# Designing a minibinder for RimM

The target is ribosome maturation factor RimM from Baekduia.

Target sequence: MADADPAALQAAGALISVGRIGRAHGLDGSFYVTQPRERVLGGAVALIVDGAEVAIVRHDGTPSRPILRLAGVGSREAIERLRGTDLWMRRADAPPLEQDEWYAEDLIGCRVVDGEVAVGVVAKLLPYPSCDLLEVQRPMAGAKALWVPLISDAVRTVDLEAQLIDVNLAFLGEDA

Starting binder: QEIKEEDINVEETLELIKEKSPSYYNMLMALFGEDYKEFADELKELIIYFVENYEDEGSPENIRELVREIRELIR

Predicted complex (target, then binder):
């Protein structure tokens, strides 16, 4: 599979982040997933880890706190060395998104406005219970990042074609 | 170490969050509105989720610092 180079796939936007390797669960190489993309990860049979595709050989836990084990990683010591490593999946293998659900890779870099007022640029999409969060980097030096929940009270529109997201700073208790 | 809801003082933890990350505090208040005290259990669940999911190197340093401070407060 000459086109199975995960680095090339990631550069082309063909991979999506679905979680990270968290703490070990027991001694057999099982681990908790942190920041899981619940709907996408729930049906996964393989993941891309450190640039290599690897089969999932155990999938337990709950949707918000999944437990996985990966082929070839069979000890607590081995999985602890991988803690914090991102888990990726081919975008083509992901199920359809729901109406208010987004891939991080599509939102990062979008300009954020409140009506006609510039607010910042999306730096990250953060999984959170019941909704995802935008992390918005503001342009002023030293400004703290702004966390915006992806809910209709806080986000008026998401226009991926224009790369523009309109938010409601007043709902967030924020000033421009 | 695992964090239990019974170990969380919501008022103290929210004060710490407000001080260290006003945006996160405002987001939590926006989710629950004026009735957040009636949703203390839900807030504890969200705080536990935050601590468990944003502790590792994939998170910015200031977020990891807040997580550590929350763990110290809960102790």
């Amino acid at each position: 599979m000459a086109d199975a180079d995960p680095a090339a796939l990631q550069a082309a936007g063909a991979l999506i982040s679905v979680g990270r390797i968290g703490r070990a669960h027991g001694l057999d190489g099982s681990f908790y997933v942190t920041q899981p993309r619940e709907r996408v990860l729930g049906g996964a049979v393989a993941l891309i880890v450190d640039g290599a595709e690897v089969a999932i050989v155990r999938h337990d836990g709950t949707p918000s706190r999944p437990i996985l084990r990966l082929a070839g990683v069979g000890s607590r010591e081995a999985i602890e060395r991988l803690r914090g490593t991102d888990l990726w999946m081919r975008r083509a293998d992901a199920p359809p998104l729901e109406q208010d659900e987004w891939y991080a890779e599509d939102l990062i870099g979008c300009r954020v406005v409140d009506g006609e007022v510039a607010v910042g640029v999306v730096a990250k999409l953060l999984p959170y219970p019941s909704c995802d969060l935008l992390e918005v980097q503001r342009p002023m030096a030293g400004a703290k990042a702004l966390w915006v929940p992806l809910i209709s009270d806080a986000v008026r529109t998401v226009d991926l074609e224009a790369q523009l997201i309109d938010v409601n700073l007043a709902f967030l208790g924020e000033d421009a | 170490q695992e964090i239990k809801e019974e170990d969380i003082n919501v008022e103290e933890t929210l004060e710490l969050i407000k001080e260290k990350s006003p945006s996160y505090y405002n987001m939590l208040m926006a989710l629950f509105g004026e009735d957040y005290k009636e949703f203390a259990d839900e807030l504890k669940e969200l705080i536990i989720y935050f601590v468990e999911n944003y502790e590792d190197e994939g998170s910015p340093e200031n977020i990891r610092e807040l997580v550590r401070e929350i763990r110290e407060l809960i102790r």

All structures and outcomes here are computed predictions, and none has been tested experimentally.

## F39N/G58S

According to the prediction, F39N/G58S makes the binder better at holding the target. Loop residue S58 keeps glycine's backbone hydrogen bond to target K124, and its hydroxyl allows another to target Q35. Nearby, binder D56 gains a salt bridge with target R20. Position 39, in helix 3, has no stable contact before or after. The loop is the likelier explanation, but the changes are not tested separately. Both are carried forward.

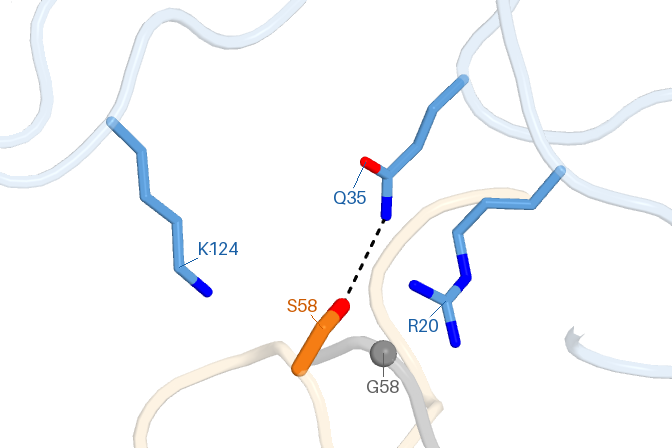
G58S near target R20, Q35 and K124, with the old side chain gray, the new one orange and target residues blue. Throughout, dashed lines are the polar contacts of just the one model drawn; the text goes by what most predictions agree on, which may be fewer bonds.

## Q1W/L31W/Y54V

Relative to the best design so far, Q1W/L31W/Y54V seems to strongly disfavor complex formation in the model. No reliable pose emerges. Beforehand, Q1 only grazes the target, L31 in helix 2 rests on target P149, and loop residue Y54 lies against target Q35 and L126 while hydrogen bonding to the P127 backbone. Tryptophan may crowd position 31, and valine lacks tyrosine's reach and hydroxyl. The changes are dropped.

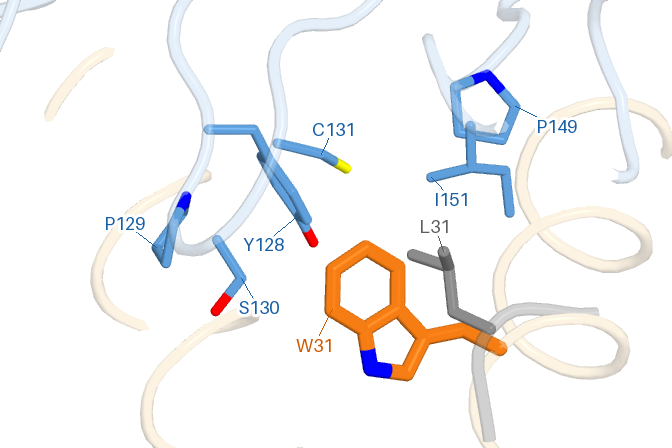
L31W laid onto the earlier pose, near target Y128, C131, P149 and I151.

## E19R/S23L/L31K

In the E19R/S23L/L31K variant, the predicted interaction is greatly weakened, and the binder cannot be placed with confidence. E19 in helix 1 is peripheral, but S23 in helix 2 hydrogen bonds to target E174 and the W147 backbone, which leucine's side chain cannot do. Lysine at 31 also brings charge to a nonpolar contact. Either could be responsible, and none of the changes is kept.

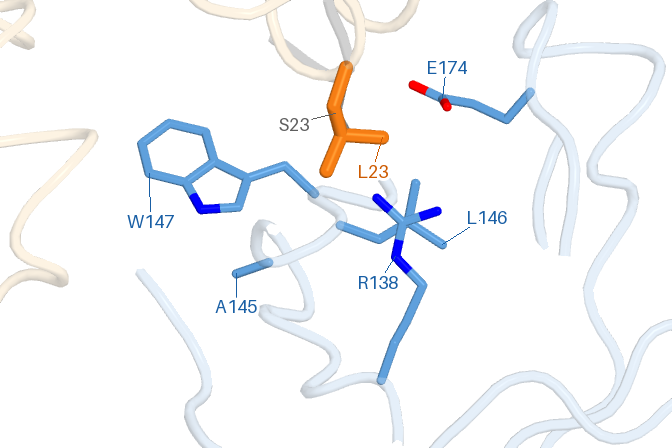
S23L laid onto the earlier pose, near target L146, W147 and E174.

## M27V/S59T

The predicted effect of M27V/S59T on binding is negative. M27 reaches from helix 2 to target Y128, L133 and P149, whereas the shorter valine retains only P149. Loop position 59 trades a faint contact with target K124 for one with K144. Because the binder adopts a different pose, the loss is hard to assign to either side chain. The pair is set aside.

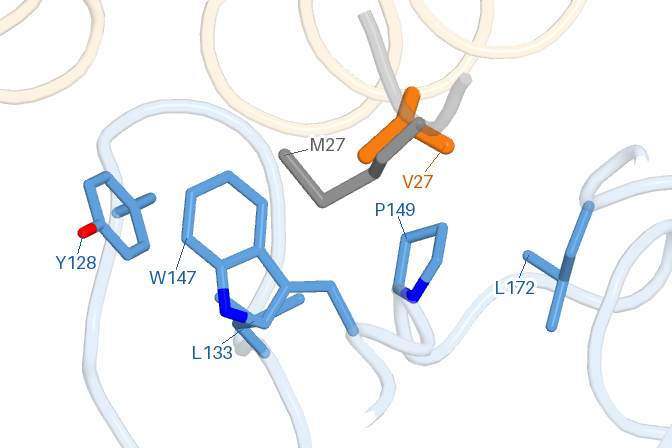
M27V near target Y128, L133, W147 and P149.

## L46A/S59T/P60S

L46A/S59T/P60S is predicted to make the binder better at holding the target. In helix 3, alanine at 46 still touches target Y128 but gives up P129. T59 brushes target Q35 and K124, and S60 loses proline's contact with target E135. Elsewhere, binder E55 gains a salt bridge with target R23, while binder N26 loses a backbone partner, target G173. Smaller side chains may let the binder settle differently, though the contacts offer no clear explanation. All three changes are carried forward.

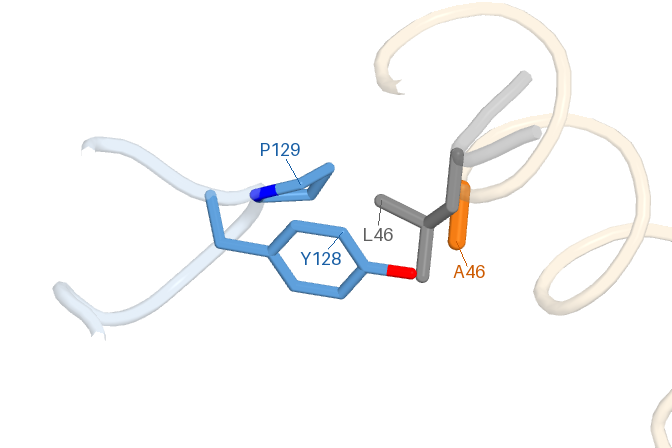
L46A beside target Y128 and P129.

## F50L

Compared with the best design so far, F50L seems to disfavor complex formation in the model. F50 in helix 3 lies against target W147, while leucine makes no lasting contact. Binder S60 gains a hydrogen bond to target E135, but binder E55 loses its salt bridge. This isolated change suggests that phenylalanine's broad ring is needed to meet the tryptophan, and F50 stays.

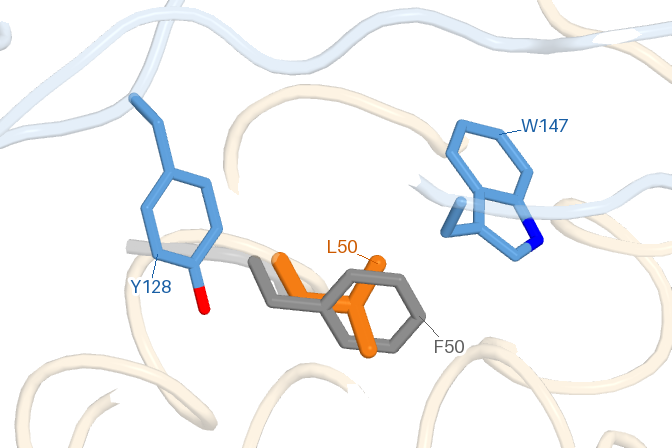
F50L near target Y128 and W147.

## Y49V/I63F

In the Y49V/I63F variant, the modelled interaction is much weaker. Y49 in helix 3 spans target P127, Y128 and P129, but valine reaches only P129. In helix 4, position 63 touches target W147 with either side chain. Aromatic rings stack well against prolines, so losing the tyrosine is a plausible cause, although the bulkier F63 may contribute. Neither change is kept.

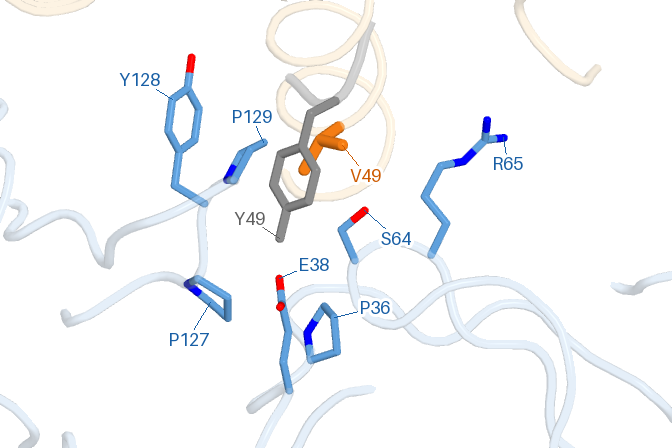
Y49V near target P127, Y128 and P129.

## M27R

The predicted effect of M27R on binding is strongly negative, with no dependable pose. Methionine sits among target Y128, L133, W147 and P149. Arginine probably fails because this largely nonpolar pocket cannot compensate for stripping water from a charged group. The change is discarded.

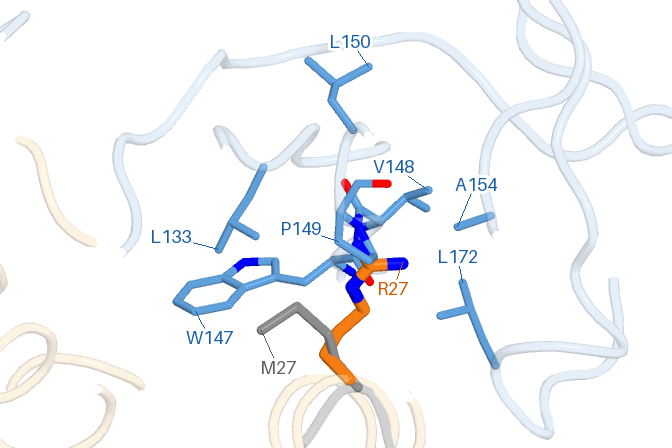
M27R laid onto the earlier pose, near target L133, W147, P149 and L172.

## M27V

According to the prediction, M27V makes the binder better at holding the target, and it is carried forward. Valine keeps target W147 and P149 but releases Y128 and L133. Binder L31 moves from target P149 to Y128 and C131, and binder N26 gains a hydrogen bond to the target's L172 backbone. A compact nonpolar residue may allow helix 2 to seat more favorably.

This variant differs from the earlier M27V/S59T variant only by L46A/P60S, so the value of valine appears to depend on the surrounding sequence.

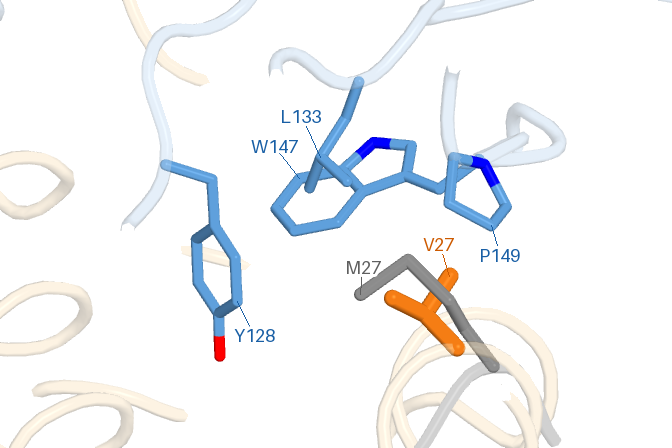
M27V near target Y128, L133, W147 and P149.

## N26Y/Y49Q/N53S

Against the best design so far, N26Y/Y49Q/N53S is predicted to strongly disfavor complex formation. Y26 touches target L172 but loses asparagine's hydrogen bonds to that residue and E174. Q49 keeps only target P129, and S53, in helix 3, loses asparagine's hydrogen bonds with target Q35. The pose shifts, and the salt bridges from binder E52, E55 and D56 disappear. With so much disturbed, no single change can be blamed, and all are dropped.

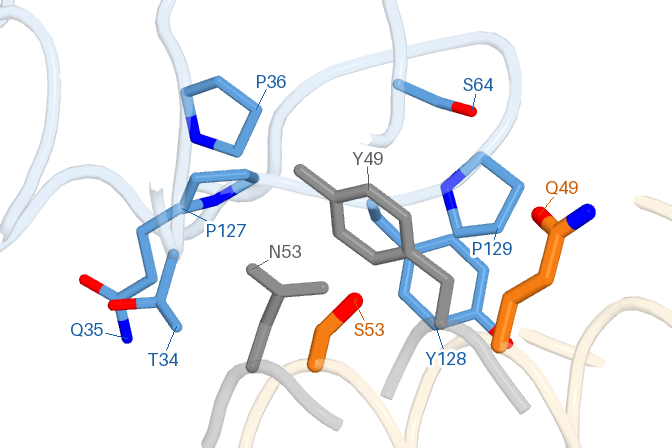
Y49Q and N53S near target Q35, P127, Y128 and P129.

## Y24R/N62Q

In the Y24R/N62Q variant, the computed interaction is greatly weakened. Y24 in helix 2 nestles against target Y128 and W147 and hydrogen bonds to Y128. Arginine instead forms a salt bridge with target E174, in a different pose. Position 62 in helix 4 loses only a glancing contact with target K144. The exchange suggests that a salt bridge is a poor substitute for this aromatic fit, and the pair is not kept.

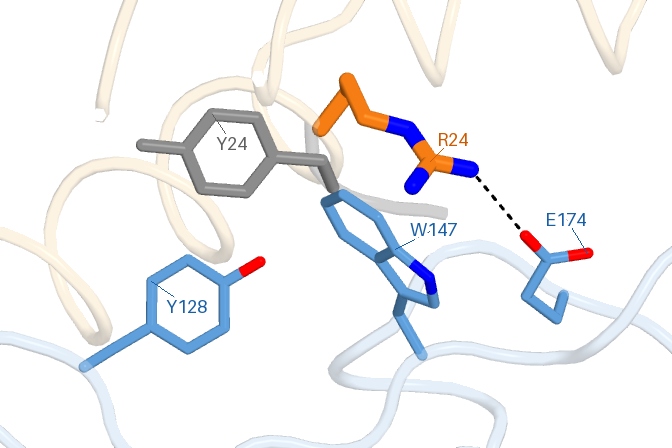
Y24R near target Y128, W147 and E174.

## V27Y/A46E

The expected effect of V27Y/A46E on binding is strongly negative, and the model finds no convincing pose. Tyrosine may be too bulky and rigid for the space valine occupies beside target W147 and P149. Glutamate puts a charge where alanine meets target Y128. Either could disrupt this nonpolar surface, and both are dropped.

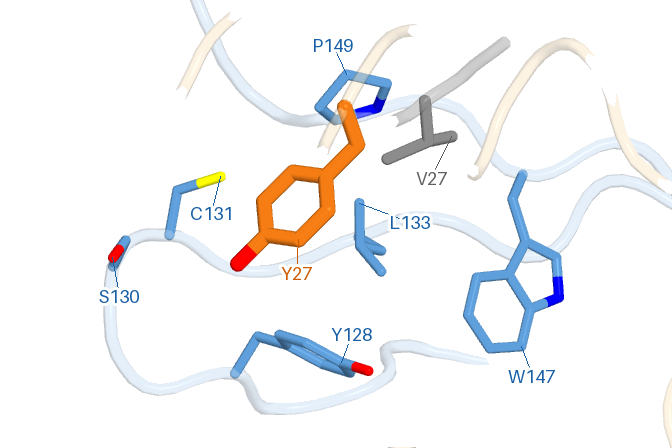
V27Y near target Y128, L133, W147 and P149.

## T59N

T59N is predicted to make the binder worse at holding the target. Both side chains only skim target Q35 and K124, but the neighboring binder residue S58 switches its hydrogen bond from target Q35 to R20. Position 59 may therefore act indirectly, by shaping the loop. T59 stays.

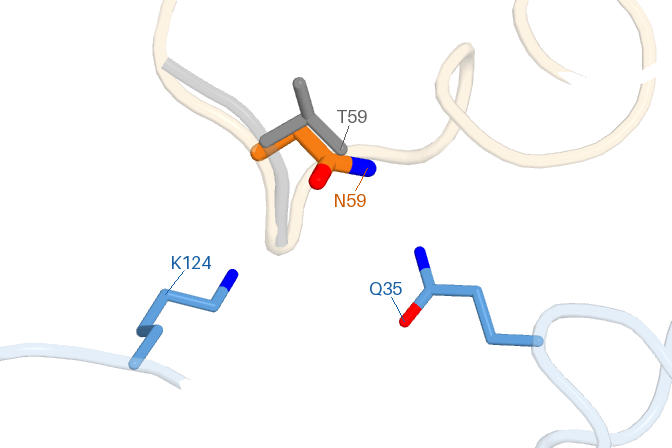
T59N near target Q35 and K124.

## F50Y/E52R

Relative to the best design so far, F50Y/E52R seems to strongly disfavor the modelled complex. Y50 loses target W147 and just grazes Y128, perhaps because its hydroxyl fits poorly. In the same helix, R52 loses glutamate's salt bridge with target R65, whose charge it now shares. Binder Y24 also loses target W147, and binder N53 its hydrogen bonds with target Q35. Both changes are plausible causes, and neither is kept.

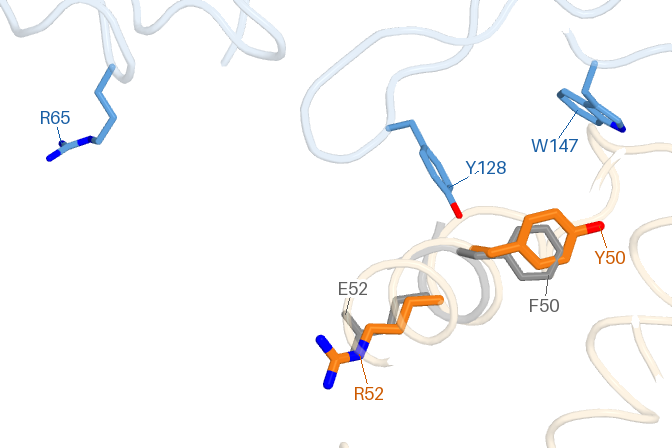
F50Y and E52R near target R65, Y128 and W147.

## A30V/S58Q

In the A30V/S58Q variant, the predicted interaction is about as strong as before. V30 in helix 2 keeps target F171 and adds L172, while binder V27 loses target P149. Q58 retains the backbone hydrogen bond to target K124 and bonds to R20 instead of Q35. Gains and losses may cancel, and the changes are not carried forward.

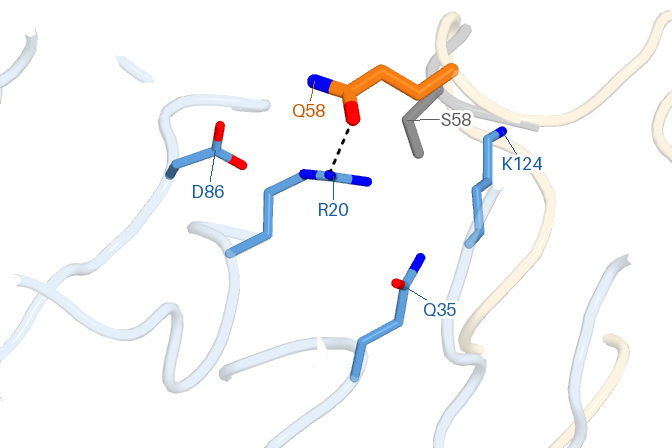
S58Q near target R20, Q35 and K124.

## What RimM wants from a binder

The best design overall carries M27V/F39N/L46A/G58S/S59T/P60S and is predicted to bind far better than the starting design.

Final binder: QEIKEEDINVEETLELIKEKSPSYYNVLMALFGEDYKENADELKEAIIYFVENYEDESTSENIRELVREIRELIR

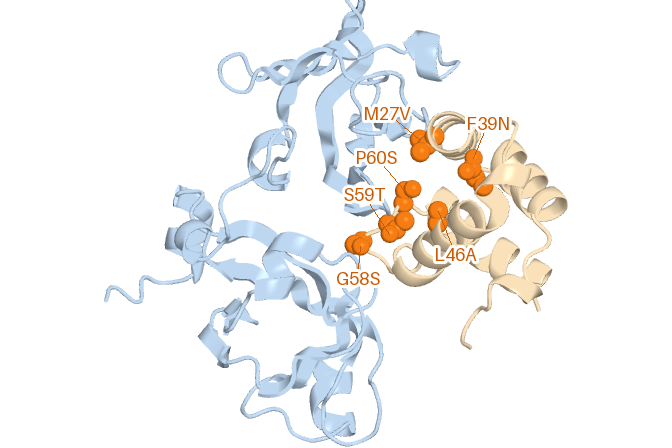
The final complex, with the target pale blue, the binder pale orange and the changed side chains as orange spheres.

The predictions favor a close nonpolar fit around target Y128, W147 and P149. The binder supplies aromatic Y24, Y49 and F50, compact V27 alongside small A46, and aliphatic L31 and I63. Of these, positions 27 and 50 have the most direct evidence, since each was changed alone.

Around that core, the predictions favor retaining hydrogen bonds: binder S23 and N26 to target W147, L172 and E174, and binder N53, Y54 and S58 to target Q35, P127 and K124. Acidic E52, E55 and D56 on the binder pair with target R65, R23 and R20. Binder positions 30 and 58 tolerate modestly larger residues, and threonine is preferred over asparagine at 59.

The predictions argue against charge at binder position 27 and leucine at 50. Less certainly, since these changes came in groups, they discourage charged or bulky residues at 31 and 46, a large ring at 27, loss of the interface tyrosines, and a positive charge facing target R65.